A patch of exposed aromatic rings and methionine, bordered by polar amides, asks two things of a binder. It must cover the greasy side chains, and it must leave the amides with hydrogen-bond partners, whether water or its own atoms. The site here is such a patch, on ribosome-recycling factor from Chlorobiales.

The target's sequence: MTVRDVIQKIEPRMKKTIEAFQHELASIRTGKATTALLDRVKVEAYGSQMPLKQVGNVGVLDAHTLTVQVWDKSMVGATERAIRDAGLGLNPSADGQNIRISIPPLTEERRKEFVKLTKKFGEDSKVSLRNHRRDLIHEVEKLEKEKLISEDELKRGKKDADDLLHKYEKQITELIAQKEKEIMEV

The starting minibinder, 70 residues long: SLRAQYRALRRPFRAFARQYLAQKASGGAPPGPAEPNETPEEREQRRRMFEEFLRFLLELLRDLWEKIRQ

Backbone model:
């Protein structure tokens, strides 16, 4: 087992930390129109609960407006009702088979709350990355103690661990800044 | 009943499939409503999404039929 083998084992855990953080950030609504806001909406159609994206073509008209182009004219009412009743604070309006959804702005109080939450998620993610770096270093140190790598290879492995940590912490910081900008945007 | 559900789903599926095939054969725009300023890329996406809608309905029909067979 080499230092490269340890990195190949541990780095995917760091990537998973980034992915989990991005998923947490996606759960924070910003007042910006994204089709992801509608992912959980189900419509009663054809004797079944259908995902909204199967009932129509979902799109973004502008920064604060979503559209749904409903395939079946008879389902327009059910679709509009499902969106309104989803508990998302959305205001659908139908014109024929086209439904427009206004995304209401966040209150100042909610914006402050979400900025604080974003920072907390980011710090928790950085802690997770540091734990993975610690695991990486411990594995490389174990290899040197077992005489499977040289002292020079141990030194390079520790530097690689630090470089990976800095790489992924930078990504966390950039994601925080981007999300905060989105939350504060009117 | 399962058979009633199957027939209720089969009817709209057949209608939409017929519409899709007729429009595809003529080279016309895909089924469903379009925004007035639809780009060619948005039109192709609408075609793909309508195809997914048909595929989803067909899967529902197949699932109902399997339950009826059992």
């Amino acid at each position: 087992m080499t230092v490269r083998d340890v990195i190949q084992k541990i780095e995917p855990r760091m990537k998973k930390t980034i992915e989990a953080f991005q998923h947490e950030l996606a759960s924070i609504r910003t007042g910006k129109a994204t089709t992801a806001l509608l992912d959980r909406v189900k419509v009663e159609a054809y004797g079944s609960q259908m995902p909204l994206k199967q009932v129509g073509n979902v799109g973004v008209l502008d920064a604060h407006t979503l559209t749904v182009q409903v395939w079946d004219k008879s389902m327009v009412g059910a679709t509009e009702r499902a969106i309104r009743d989803a508990g998302l604070g959305l205001n659908p309006s139908a014109d024929g088979q086209n439904i427009r959804i206004s995304i209401p702005p966040l209150t100042e109080e909610r914006r402050k709350e979400f900025v604080k939450l974003t920072k907390k998620f980011g710090e928790d993610s950085k802690v997770s990355l540091r734990n993975h770096r610690r695991d990486l270093i411990h594995e490389v140190e174990k290899l040197e103690k077992e005489k499977l790598i040289s002292e020079d290879e141990l030194k390079r492995g520790k530097k690689d661990a630090d470089d990976l940590l800095h790489k992924y912490e930078k990504q966390i910081t950039e994601l925080i800044a981007q999300k905060e900008k989105e939350i504060m945007e009117v | 009943s399962l058979r009633a559900q199957y027939r209720a789903l089969r009817r709209p599926f057949r209608a939409f499939a017929r519409q899709y095939l007729a429009q595809k054969a003529s080279g016309g725009a895909p089924p469903g409503p379009a925004e007035p300023n639809e780009t060619p890329e948005e039109r192709e996406q609408r075609r793909r999404m309508f195809e997914e809608f048909l595929r989803f309905l067909l899967e529902l029909l197949r699932d109902l039929w399997e339950k009826i067979r059992q």

All structures and outcomes below are computed, not measured, with each effect judged at the predicted interface.

At the start, the binder's first helix lays Leu9 and Pro12 against the target's Tyr46, and Phe16 against its Trp71 and Asp72. From the second helix, Arg46, Met49, Phe50 and Phe53 gather around the same tryptophan, while Phe56, Leu57 and Leu60 cover the target's stretch from Tyr46 to Gln54. In the connecting loop, Pro33 rests on the target and Glu35 forms a salt bridge with its Arg100. Each mutant carries swaps in the binder, and is made from and compared with the best design so far.

The first mutant combines Pro33Lys with Phe50Ile, and the predicted effect is strongly negative. Pro33 had rested against the target's Gln69, Val70 and Gln97, and Phe50 against its Trp71. The mutant cannot be placed reliably, so its contacts are unknown. Lysine may loosen a loop that proline stiffens, and isoleucine lacks a flat face to offer tryptophan.

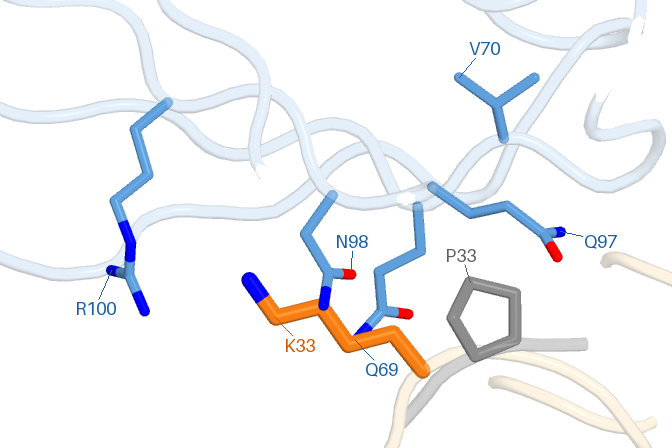
Pro33Lys laid onto the earlier pose, with the old side chain gray, the new one orange, and target residues including Gln69, Val70 and Gln97 blue. Here and below, any dashes link polar atoms that lie close in one sampled model; the text goes by what most predictions agree on, which may be fewer bonds.

Phe50His with Leu60Phe also has a large negative predicted effect. These second-helix positions had touched the target's Trp71 and Ser48 respectively, and no dependable binding arrangement now emerges. Histidine keeps a ring but is smaller and more polar, whereas phenylalanine adds rigid bulk. Either could spoil the fit.

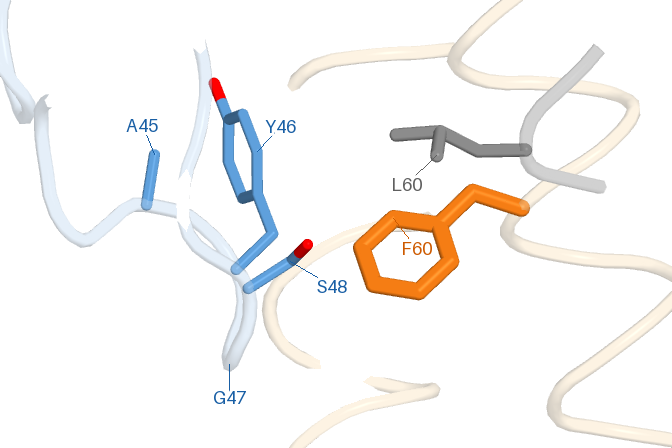
Leu60Phe beside the target's Tyr46, Gly47 and Ser48.

For Phe16Tyr with Phe56Leu, the predicted effect is sharply negative. Phe16 had met the target's Trp71 and Asp72, while Phe56 had spanned its Met50, Pro51 and Gln54. Both swaps look conservative, yet the binder's position becomes uncertain. An added hydroxyl may be hard to accommodate, or leucine may cover too little surface.

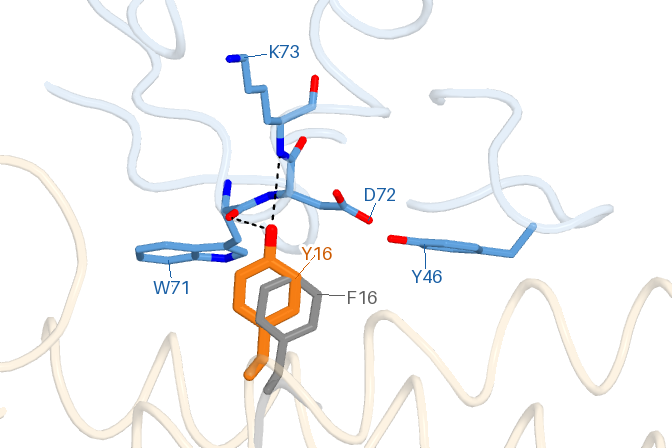
Phe16Tyr near the target's Tyr46, Trp71 and Asp72.

Pairing Phe16Val with Glu52Arg gives a strongly negative predicted effect. Valine removes the ring beside the target's Trp71, and arginine reverses a second-helix charge that had only grazed its Gln54. The lost ring seems the likelier cause, but there is no trustworthy model of the complex to check.

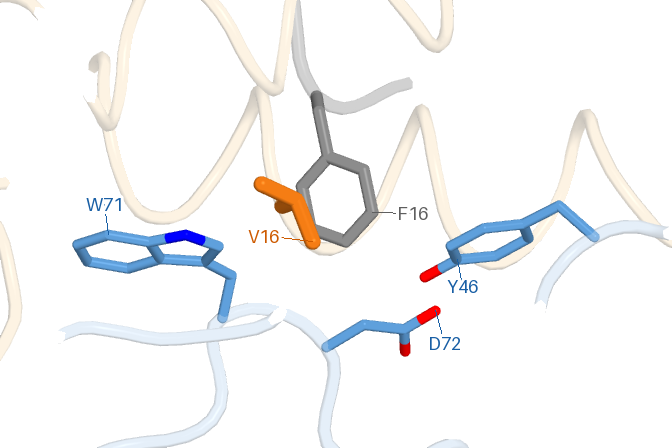
Phe16Val with the target's Tyr46, Trp71 and Asp72.

With Met49Ser and Leu60Met, the predicted effect is positive. Met49 had simply leaned on the target's Trp71. Serine keeps that contact, settles against the target's Asn57 and hydrogen-bonds to it, a natural role for a small hydroxyl at the edge of a hydrophobic patch. Farther along the second helix, position 60 trades the target's Ser48 for Met50, a more suitable partner for a nonpolar chain. New backbone hydrogen bonds also link Pro33 to the target's Gln69 and Phe53 to its Gln54, suggesting that the whole binder sits more snugly. Neither swap can be credited alone, and both are carried forward.

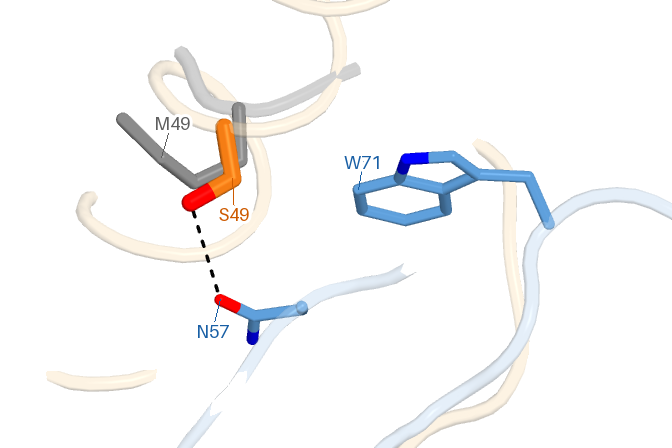
Met49Ser next to the target's Asn57 and Trp71.

On this new background, Ser49Tyr with Phe50Leu has a strongly negative predicted effect. Both positions had touched the target's Trp71, and the mutant finds no convincing placement. Tyrosine's hydroxyl probably reaches too far to reproduce serine's bond to the target's Asn57, while leucine gives up aromatic packing.

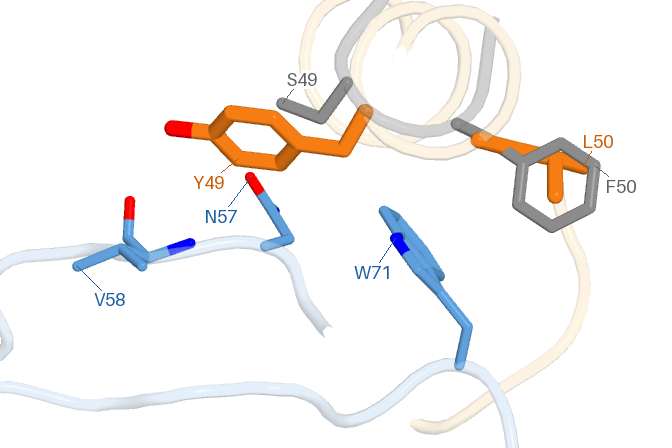
Ser49Tyr and Phe50Leu laid onto the earlier pose, by the target's Asn57, Val58 and Trp71.

The predicted effect of Phe53Tyr with Phe56Gln is negative. Tyr53 still lies against the target's Met50 and Trp71, and gains a hydrogen bond to its Tyr46, but the backbone bond to its Gln54 disappears. Gln56 retains contact with Gln54 while letting go of the target's Met50 and Pro51. A new hydrogen bond apparently need not repay what is lost around it.

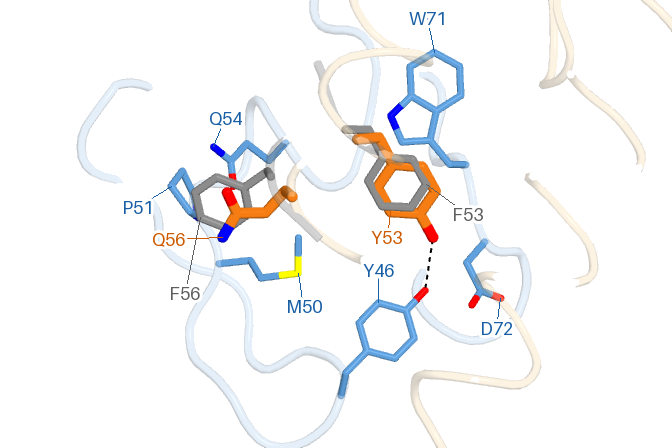
Phe53Tyr and Phe56Gln among the target's Tyr46, Met50, Pro51, Gln54 and Trp71.

When Phe53Tyr comes with Phe16Trp, the predicted effect is strongly negative. Tyr53 makes the same exchange of hydrogen bonds as before. Trp16, despite its larger ring, only brushes the target's Trp71 and leaves its Asp72, and the binder's Pro12 comes away from the target's Tyr46. The extra bulk may be displacing the first helix.

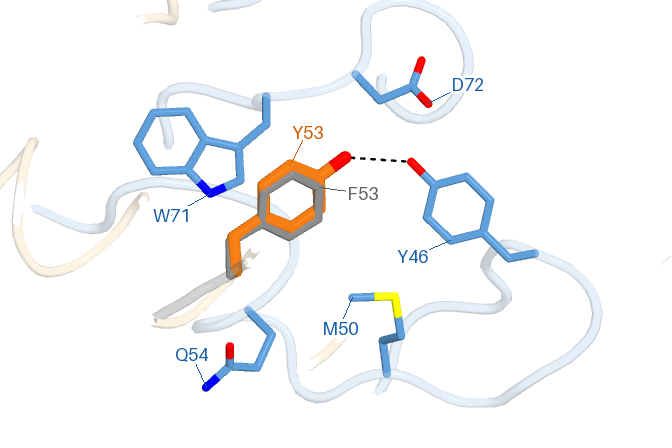
Phe53Tyr with the target's Tyr46, Met50, Gln54 and Trp71.

Ser49Trp and Leu57Glu together produce a large negative predicted effect. Ser49 had bonded to the target's Asn57, and the binder's Leu57 had lain against the target's Tyr46 and Met50. No reliable complex remains. Tryptophan could crowd the space that serine occupies, and glutamate would pay to shed its water against a largely nonpolar surface.

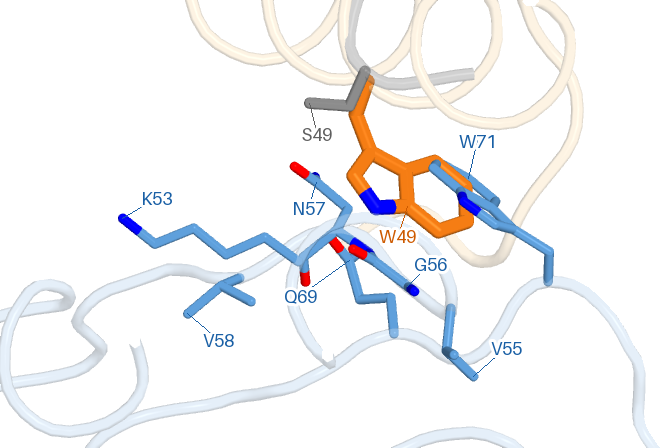
Ser49Trp laid onto the earlier pose, near the target's Gly56, Asn57 and Trp71.

For Phe56Tyr with Leu57Arg, the predicted effect is again steeply negative. These neighbors had shared the target's Met50, with Phe56 also covering its Pro51 and Gln54, and Leu57 its Tyr46. The new contacts cannot be established, but both swaps bring polar groups to a greasy surface, where they may find no partners.

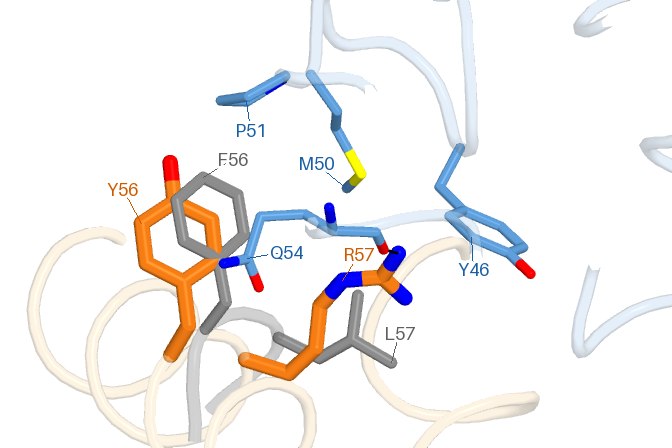
Leu57Arg and Phe56Tyr beside the target's Tyr46, Met50, Pro51 and Gln54.

Arg10Phe with Met60Leu has a strongly negative predicted effect. Position 10, in the first helix, makes no lasting target contact in either form. Restoring leucine at 60 gives up the target's Met50 for a glancing touch on its Ser48. Elsewhere, Ser49 loses its bond to the target's Asn57 and its contact with Trp71, and Pro33 stops packing against the target's Gln69. This hints that Met60 helps seat the binder, although an indirect effect of Phe10 cannot be excluded.

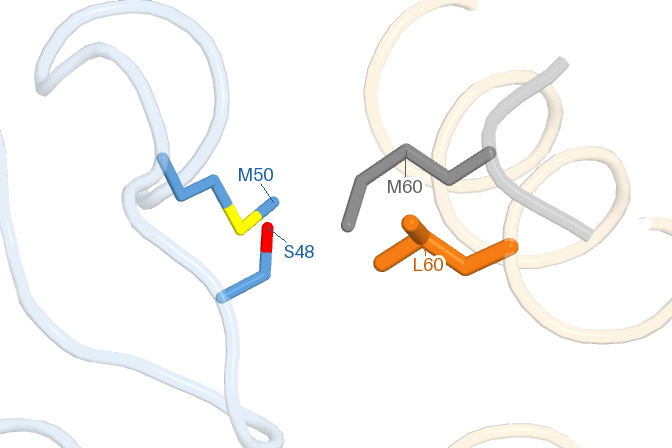
Met60Leu by the target's Ser48 and Met50.

Combining Leu9Val with Phe53Trp yields a negative predicted effect. Val9 still meets the target's Tyr46. Trp53 spreads across the target's Tyr46, Met50, Gln54 and Trp71, but loses the backbone bond to Gln54. The binder's Gln5 gains a hydrogen bond to the backbone of the target's Gly47, and Glu35 settles against its Thr67. With so much gained, the contacts do not readily explain the decline.

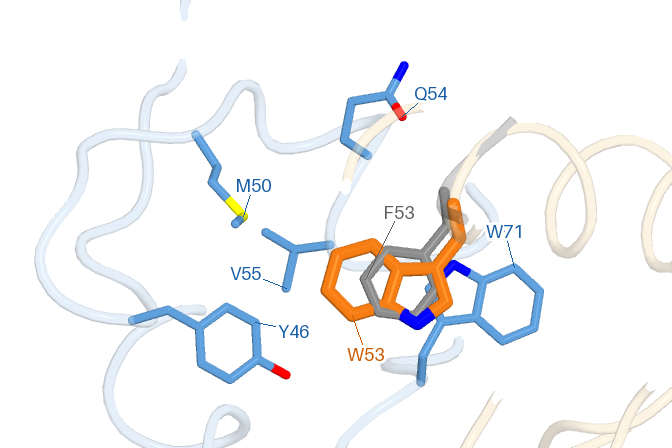
Phe53Trp among the target's Tyr46, Met50, Gln54 and Trp71.

The predicted effect of Phe16Arg with Ser49Glu is strongly negative. Both original residues had touched the target's Trp71, and the binder now lacks a well-defined position. Charged groups may be costly to bury around that ring, and glutamate cannot donate a hydrogen bond as serine can.

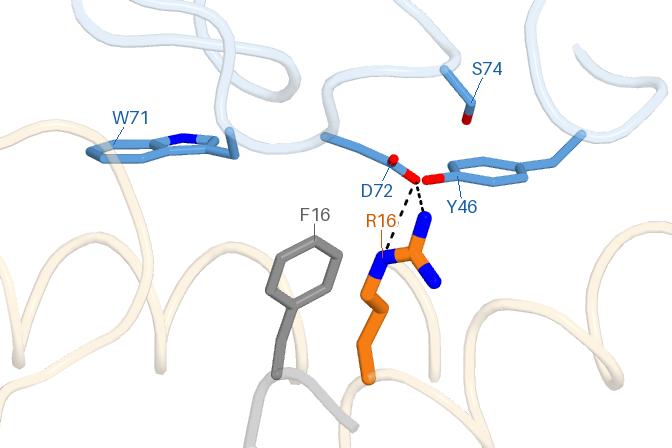
Phe16Arg near the target's Tyr46, Trp71 and Asp72.

In the loop, Pro33Glu with Glu35Gln has an essentially neutral predicted effect. Glu33 keeps the backbone bond to the target's Gln69 but sheds proline's packing. Position 35, which in the best design so far only skims the target, remains marginal as glutamine. Ser49 and Phe53 lose their hydrogen bonds, and Ser49 leaves the target's Trp71. The contacts do not show why these losses cost so little. Neither swap is kept.

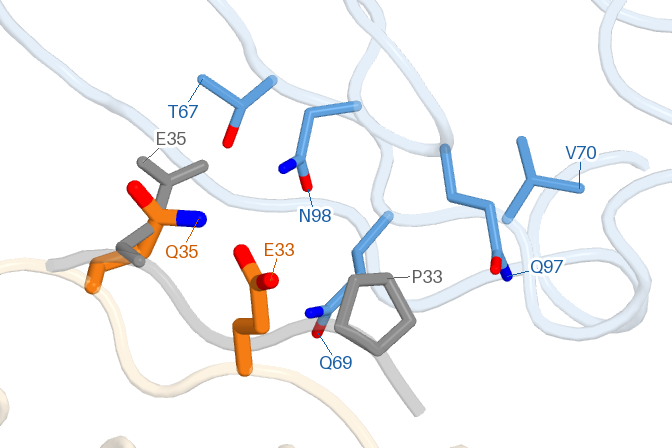
Pro33Glu and Glu35Gln with the target's Thr67, Gln69, Gln97 and Asn98.

For Glu35Leu with Phe53Ala, the predicted effect is positive. Where glutamate had hardly reached the target's Thr67 and Gln69, leucine nestles against both, a reminder that polar side chains also offer carbon surfaces. Ala53 touches the target's Gln54 and Trp71, giving up its Met50 and the backbone bond, and Leu57 leaves the target's Tyr46. Meanwhile the loop engages more fully: Pro33 meets the target's Asn98, the Ala34 backbone hydrogen-bonds to that residue, and Glu38 bonds to the target's Gln69. Less bulk in the helix and a greasier loop may together allow a closer fit. Both swaps are carried forward.

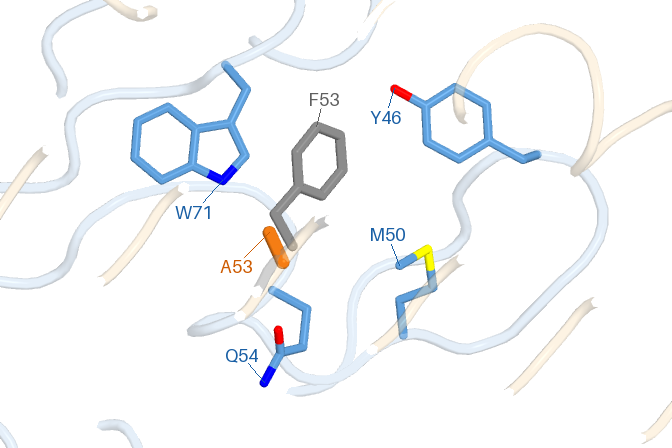
Phe53Ala beside the target's Tyr46, Met50, Gln54 and Trp71.

Leu9Phe with Phe56Thr brings a large negative predicted effect. Position 9 moves from the target's Tyr46 to its Ser48 and Met50, while Thr56 keeps only the target's Gln54, losing Met50 and Pro51. The ring added to the first helix apparently cannot replace the one removed from the second, and may itself fit poorly.

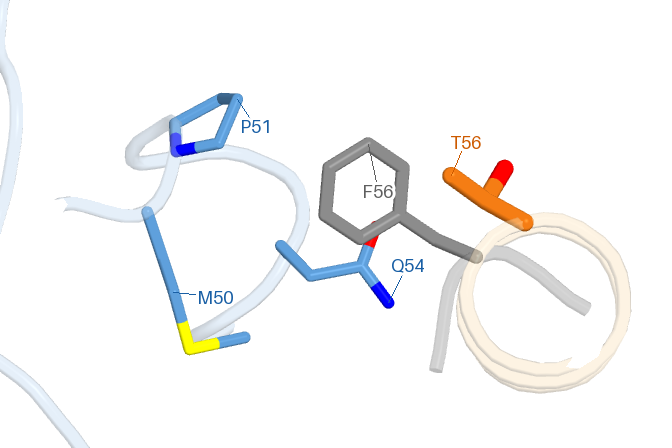
Phe56Thr by the target's Met50, Pro51 and Gln54.

With Phe16Val and Ser49Asn, the predicted effect is strongly negative. The original residues had flanked the target's Trp71, with serine bonding to its Asn57, and the mutant's placement is too uncertain to interpret. Valine again removes an aromatic contact, and asparagine, though polar, may not match serine's geometry.

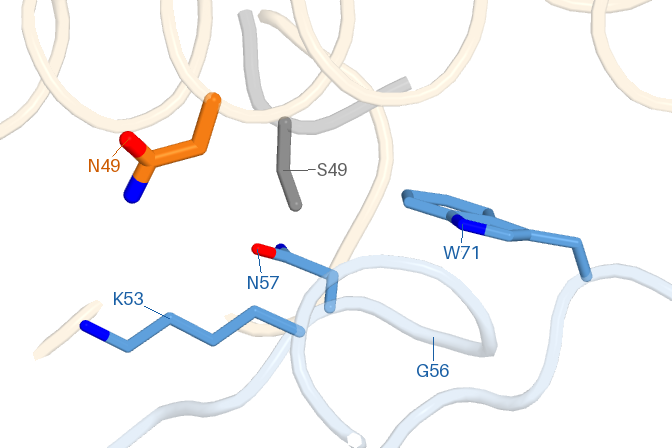
Ser49Asn near the target's Gly56, Asn57 and Trp71.

The best design overall carries Glu35Leu, Met49Ser, Phe53Ala and Leu60Met. Their combined predicted effect relative to the start is strongly positive, and the interface is modelled with confidence.

Its sequence: SLRAQYRALRRPFRAFARQYLAQKASGGAPPGPALPNETPEEREQRRRSFEEALRFLLEMLRDLWEKIRQ

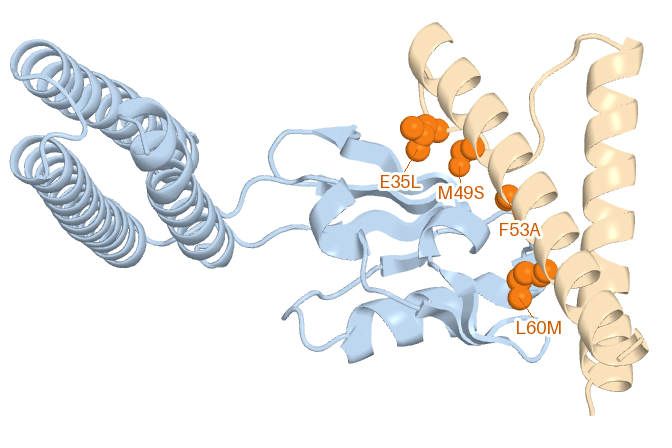
The final complex, with the target pale blue, the binder pale orange, and side chains that differ from the start as orange spheres.

The predictions favor a binder that surrounds the target's Trp71 with a mixture of large and small side chains. Phe16, Phe50 and Arg46 supply broad surfaces, Ala53 takes little room, and Ser49 adds a hydrogen bond to the target's Asn57. Phe56 covers the target's Met50, Pro51 and Gln54, while the nonpolar Leu9 and Pro12 hold its Tyr46. In the loop, the favored arrangement combines packing by Pro33 and Leu35 with hydrogen bonds from the backbone and Glu38 to the target's amides. Methionine appears preferable at 60, though it is not among the final design's main contacts.

Because the swaps come in pairs, advice on any single position is an inference. Still, the predictions consistently disfavor mutants that replace phenylalanine at binder positions 16, 50 or 56, put a charge at 57, enlarge the ring at 53, or exchange Ser49 for an aromatic, acidic or amide side chain. They favor keeping plain hydrophobic rings on the greasy center, with small residues beside them and hydrogen bonds along the polar rim.